On ribosome-binding factor A, a bacterial protein, the binder covers a stretch of β-sheet, its adjoining loops and the helices on either side. This surface mixes nonpolar and charged side chains.

Target sequence: MATEQRVKRINELLKRQIGQTILEEVDFPKNILVTVSGVETSQDVTHCKVSIAVFPASETKNALAILQKFIYPIQKLVNKSLRMRPVPQIRFVEEKDMALAQRVEAILENIKIEEE

Starting minibinder, 74 residues in three helices: SMTFQEVIEEIKKIFKENPSDEAVKKAKKLVEEYQKGLEEGEDEEIDEEEKDVALLVLFRLVERYYIKIKQAQQ

All structures and binding outcomes here are computed, not measured. Each variant is compared with the parent, the best design so far. Residues belong to the binder unless identified as the target's.

## Variant 1

Problem: Predict the consequence of Leu56→Val for target engagement.

Solution: Probably weaker engagement. Leu56, on helix 3, rests against target Leu100 and Val104. The shorter valine may not reach them, though the variant cannot be placed reliably.

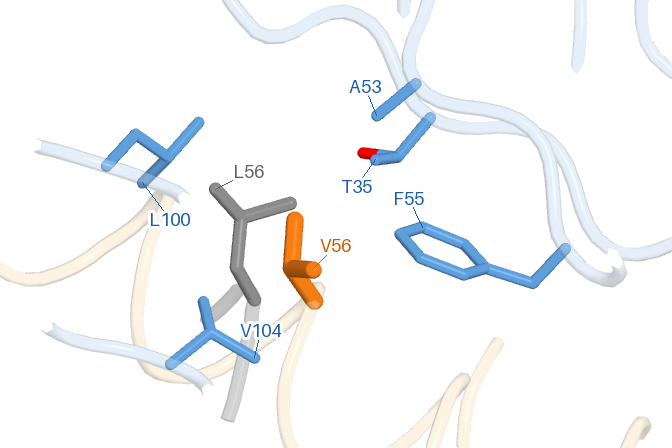
Leu56→Val (old side chain gray, new orange) near target Leu100 and Val104 (blue). Only one of the repeated predictions is pictured each time, with dashes for its possible hydrogen bonds; some don't hold up in repeat predictions, and the text doesn't count them.

## Variant 2

Problem: With Asp52→Glu and Leu61→Tyr, is the complex more or less stable?

Solution: Predicted less stable, with no dependable pose. On helix 3, Asp52 pairs with target Lys15, and Leu61 meets target Ile111 and Ile113. Either larger replacement could disturb that fit.

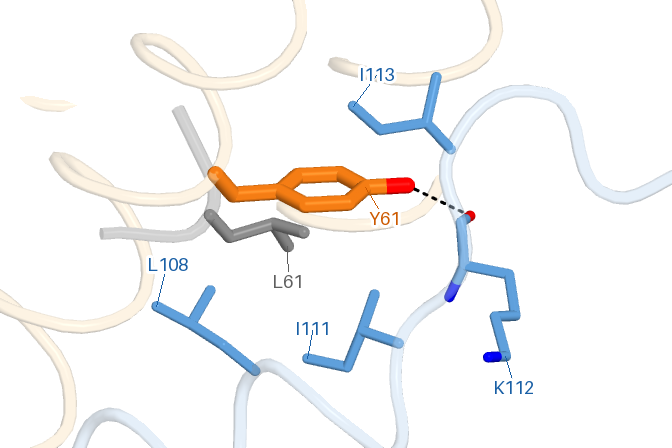
Leu61→Tyr near target Leu108, Ile111 and Ile113.

## Variant 3

Problem: Rank Ile8→Met, Leu56→Ile and Arg60→Ser together against the parent: which binds more strongly?

Solution: The parent is predicted stronger. Its Ile8 touches target Ile111, while Arg60 lies against target Phe55 and Leu108 and pairs with target Glu105. Serine cannot form that salt bridge, but three changes and an uncertain pose leave the cause open.

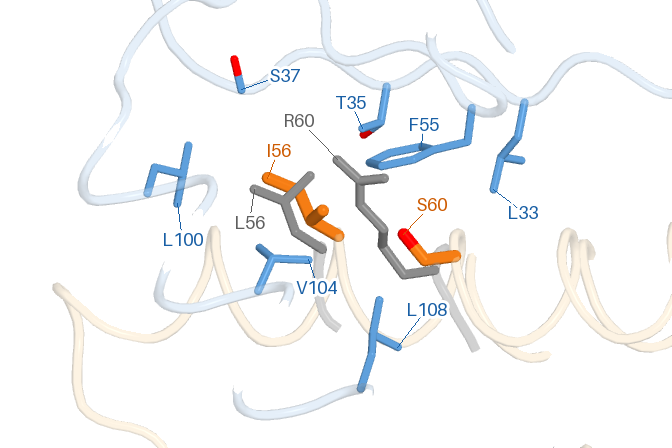
Leu56→Ile and Arg60→Ser near target Phe55, Val104 and Leu108.

## Variant 4

Problem: In the model, do Ile8→Tyr, Glu9→Tyr, Lys16→Arg and Arg60→Lys tighten or loosen the complex?

Solution: They loosen the modelled complex, leaving its geometry unclear. Glu9 and Lys16, on helix 1, have no steady contacts to lose, so disturbed packing at position 8 or 60 seems the likelier cause.

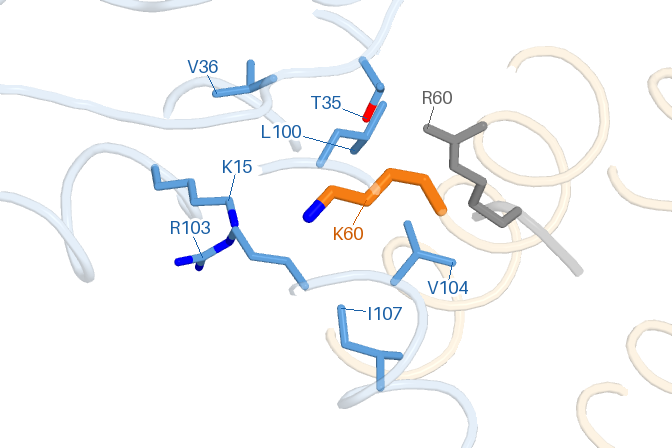
Arg60→Lys with target Leu100, Val104 and Ile107.

## Variant 5

Problem: Is complex formation favoured or disfavoured by Leu56→Val with Arg64→Lys?

Solution: Predicted to be disfavoured, without a reliable pose. Arg64, on helix 3, pairs with target Glu105 and leans on target Leu108 and Ile113. Lysine keeps the charge, and Leu56→Val alone could account for the loss.

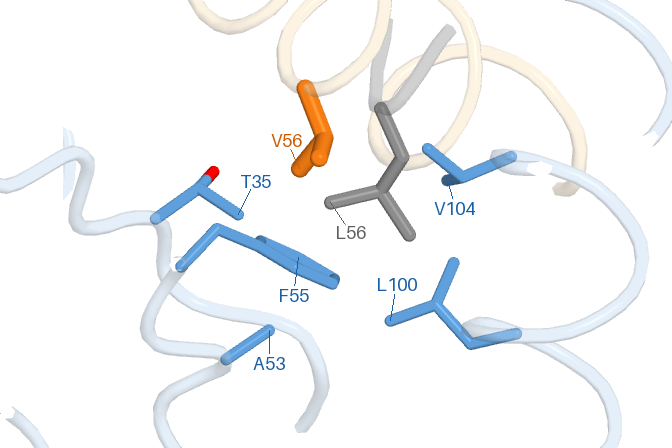
Leu56→Val beside target Leu100 and Val104.

## Variant 6

Problem: Predict how Arg60→Val affects target engagement.

Solution: Probably far stronger engagement, and this becomes the parent. Val60 gives up the salt bridge to target Glu105 but keeps target Phe55 and Leu108 and adds target Thr35. The binder shifts, losing helix 2 contacts while Val53 reaches target Leu100 and Arg103. A compact nonpolar side chain seems to suit this largely hydrophobic patch better than a charged one.

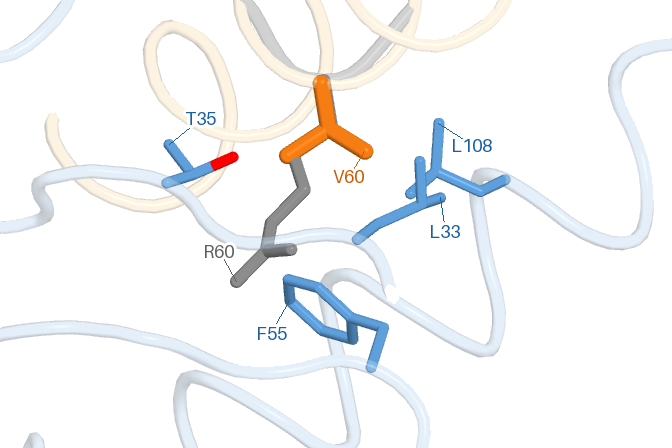
Arg60→Val near target Thr35, Phe55 and Leu108, with the old binder overlaid on the new pose.

## Variant 7

Problem: If Glu63→Trp, Tyr66→Leu and Lys68→Thr go into helix 3, is the complex more or less stable?

Solution: Predicted far less stable, with no trustworthy placement. Glu63 hydrogen-bonds to target Thr35 and the target Val34 backbone, Tyr66 touches target Leu23, and Lys68 bonds to the target Glu114 backbone. Losing these hydrogen bonds may contribute.

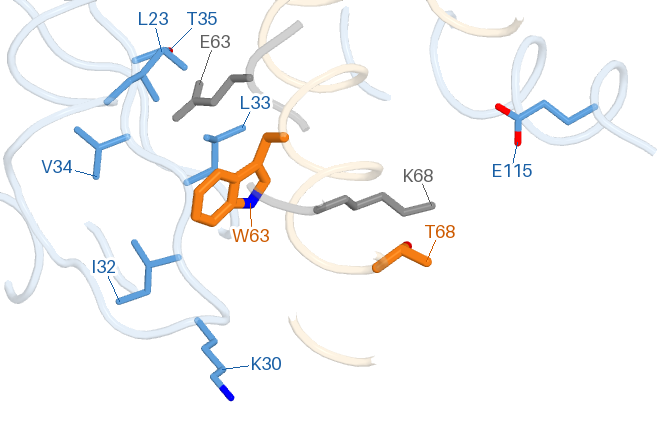
Glu63→Trp and Lys68→Thr with target Leu23, Val34, Thr35 and Glu115.

## Variant 8

Problem: Rank Asp52→Ser with Tyr65→Lys against the parent.

Solution: The variant is predicted stronger, and both changes carry forward. Position 52 only grazes target Leu100 either way. Position 65 trades contact with target Ile113 for a salt bridge to target Glu115, while Lys12 pairs with target Glu114. Positive charge plausibly suits this acidic tail, though neither change is tested alone.

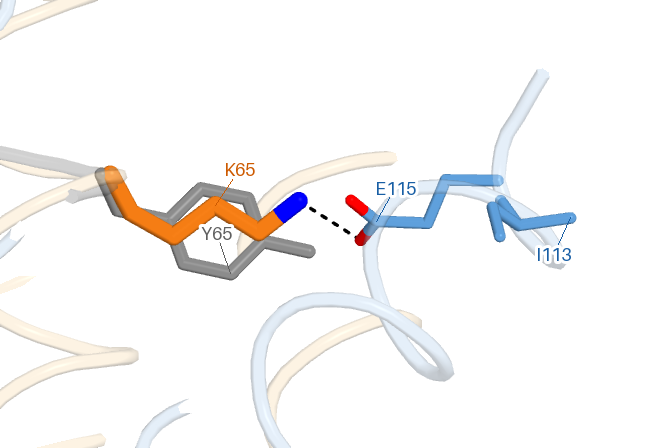
Tyr65→Lys near target Ile113 and Glu115.

## Variant 9

Problem: Do Ile8→Leu, Glu9→His, Lys12→Ile and Lys65→Arg tighten or loosen the modelled complex?

Solution: They loosen it greatly in the model, and no clear pose emerges. Replacing Glu9 removes a like charge near target Glu114, but Ile12 cannot keep lysine's salt bridge to that residue. Reshaping the contacts at positions 8 and 65 may also matter.

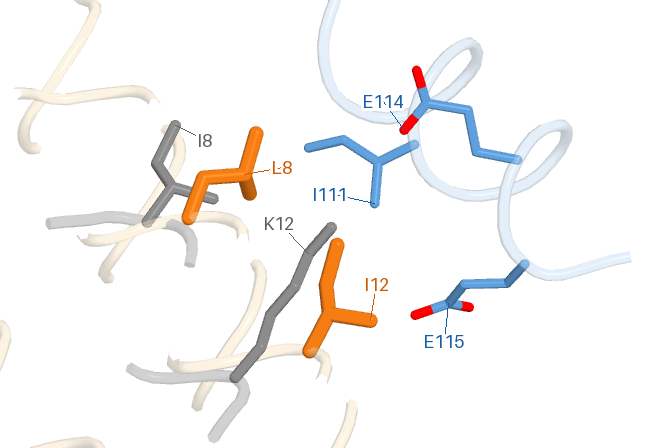
Lys12→Ile and Ile8→Leu near target Ile111, Glu114 and Glu115.

## Variant 10

Problem: Does Lys28→Met favour or disfavour complex formation?

Solution: Formation is predicted to be disfavoured. Lys28, on helix 2, hydrogen-bonds to target Gln20. Methionine loses that bond and finds no lasting contact, which probably explains the setback.

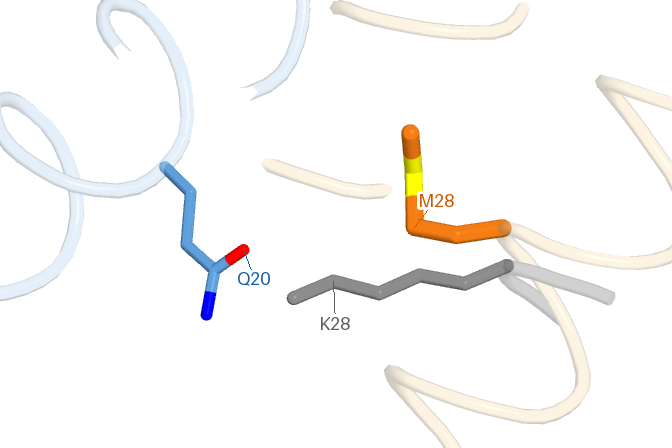
Lys28→Met near target Gln20.

## Variant 11

Problem: Predict the consequence of Lys28→Met, Gln35→His, Glu39→Leu and Val57→Ala for engagement.

Solution: Probably stronger engagement, and all four are kept. The binder shifts, and Met28 now lies against target Asn31, Leu33 and Phe55. His35 hydrogen-bonds to target Thr35, whereas Gln35 bonds to target Glu12. Leu39 removes a like charge near that glutamate and meets target Gly19 and Leu23. Ala57 only brushes target Val104 and Ile107, where valine packs. Methionine's value apparently depends on the pose, and no single change can take credit.

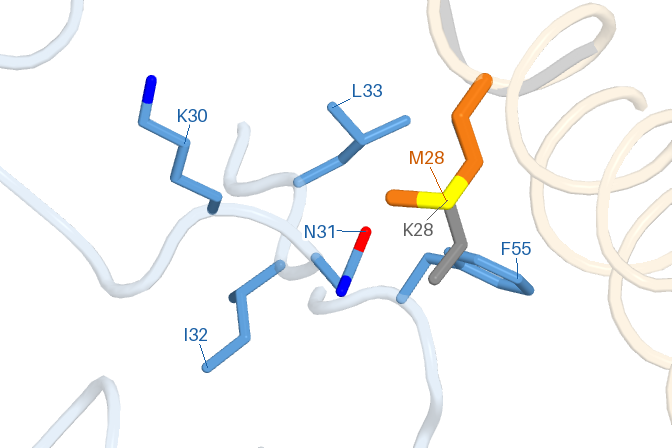
Lys28→Met near target Asn31, Leu33 and Phe55, with the old binder overlaid on the new pose.

## Variant 12

Problem: With Met28→Asn, Ser52→Tyr, Phe59→Thr and Val62→Trp, is the complex more or less stable?

Solution: Predicted far less stable, with the pose unresolved. Phe59 spans target Leu33, Thr35, Ala53, Val54 and Phe55, so shrinking it and Met28 probably strips nonpolar cover from the sheet. Tyr52 and Trp62 might crowd target Ser37 and Phe55, respectively.

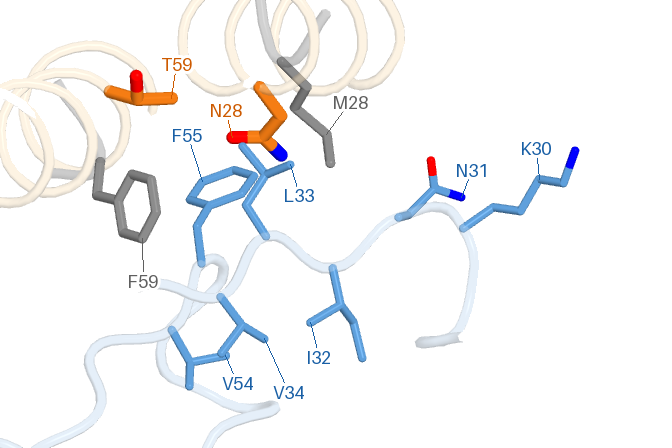
Phe59→Thr and Met28→Asn near target Leu33 and Phe55, with the variant overlaid on the parent's pose.

## Variant 13

Problem: Which binds more strongly, the parent or a variant with Lys36→Ile and Glu49→Trp?

Solution: The parent, by a large predicted margin. Trp49 gains contacts with target Asp97, Ala99 and Leu100 but forfeits glutamate's salt bridge to target Arg103. Position 36 nearly loses target Leu23, and Met28 loses its packing. These losses seem to outweigh the gains.

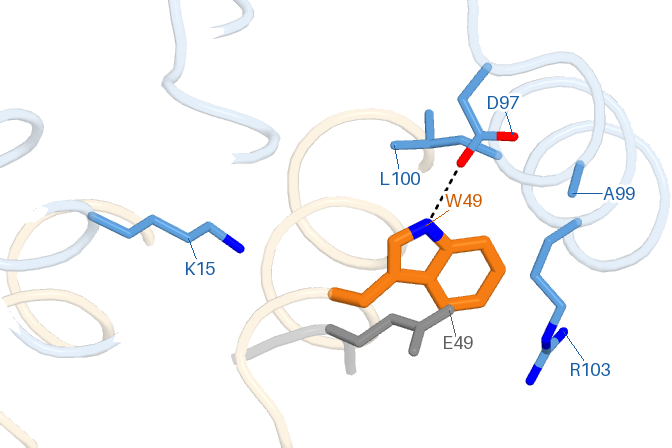
Glu49→Trp near target Asp97, Leu100 and Arg103.

## Variant 14

Problem: Does Val24→Gln tighten or loosen the modelled complex?

Solution: The modelled complex loosens greatly. Both side chains, on helix 2, merely graze target Phe55, so local contacts do not explain this. The effect may be indirect, since Met28 loses target Asn31, Glu48 loses target Arg16 and Phe59 loses target Ala53.

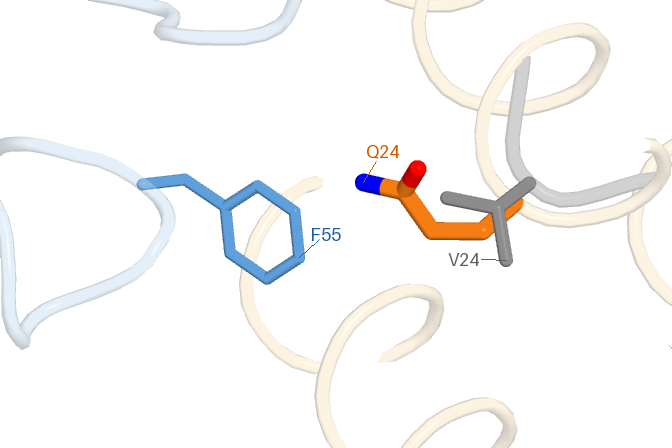
Val24→Gln near target Phe55.

## Variant 15

Problem: Is complex formation favoured or disfavoured by Glu32→Gly, Leu56→Val and Val62→Leu?

Solution: Predicted to be favoured, and all three carry forward. Position 32 nearly loses target Leu33, Val56 retains only target Val104 among leucine's partners, and Leu62 stays on target Phe55. Meanwhile Ala57 gains target Val104, Phe59 gains target Val34 and Tyr66 gains target Phe55. Smaller side chains may let their neighbours settle closer in this pose, although Leu56→Val, unfavourable in the starting design, may simply be tolerated.

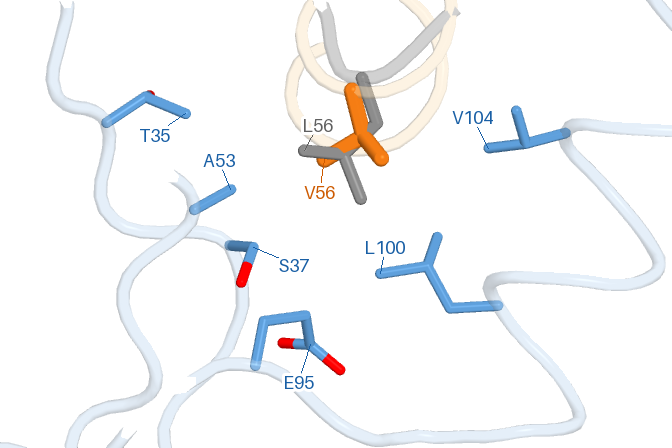
Leu56→Val near target Ser37, Ala53, Leu100 and Val104.

## Variant 16

Problem: Predict how Lys12→Gln, Lys36→Ile, Leu55→Tyr and Val56→Ile affect engagement.

Solution: Probably weaker engagement. Gln12 reaches target Ile113, Tyr55 keeps target Thr35, and Ile56 adds target Ser37 and Ala53. However, position 36 again slips from target Leu23, and Ser52 and Ala57 lose packing. Added bulk may displace useful contacts.

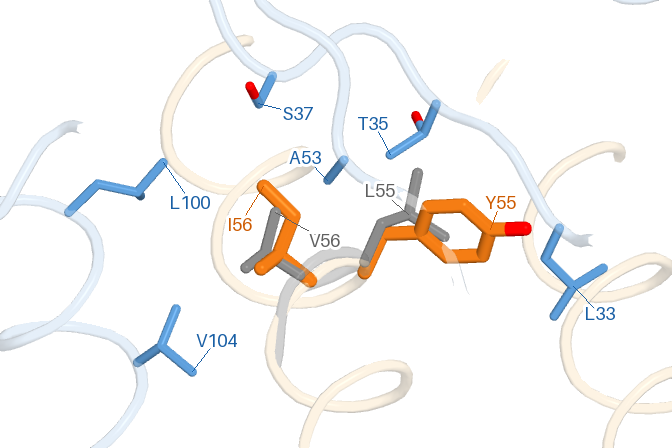
Val56→Ile and Leu55→Tyr near target Thr35, Ser37, Ala53 and Val104.

## What this target wants

Variant 15 is the best design, predicted to bind far better than the start. It combines the changes of variants 6, 8, 11 and 15.

Final sequence: SMTFQEVIEEIKKIFKENPSDEAVKKAMKLVGEYHKGLLEGEDEEIDEEEKSVALVALFVLLERKYIKIKQAQQ

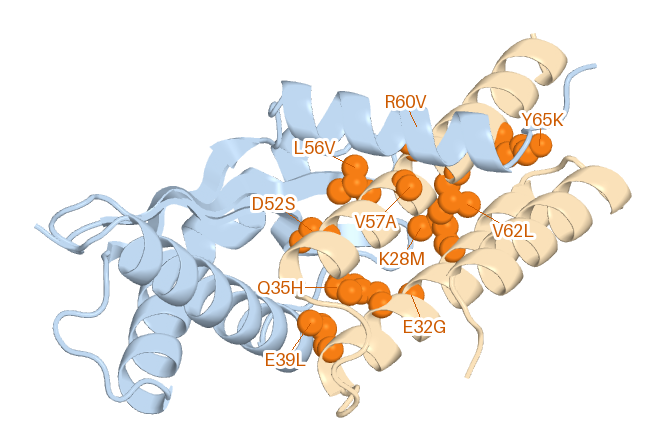
The final complex, with the target pale blue, the binder pale orange and changed side chains as orange spheres.

The predictions favour nonpolar cover over target Leu33 and Phe55, supplied by aromatic Phe59 and flexible Met28, with Val24, Val31, Leu62 and Tyr66 around them. Small nonpolar side chains at positions 56, 57 and 60 face target Val104, and valine at 60 has the clearest individual support. Lys36 and Leu39 cover target Leu23.

The favoured design borders this core with polar partners. His35 and Ser52 hydrogen-bond to target Thr35 and Lys15, while Glu49 and Arg64 form salt bridges with target Arg103 and Glu105.

The predictions argue against arginine at 60 and glutamine at 24. Less certainly, because the changes come in groups, they discourage shrinking Phe59, placing isoleucine at 36, or putting large aromatics at 49, 52, 62 or 63. Positions 28 and 56 are best judged in context, since a change that loses alone can belong to a favoured combination in another pose.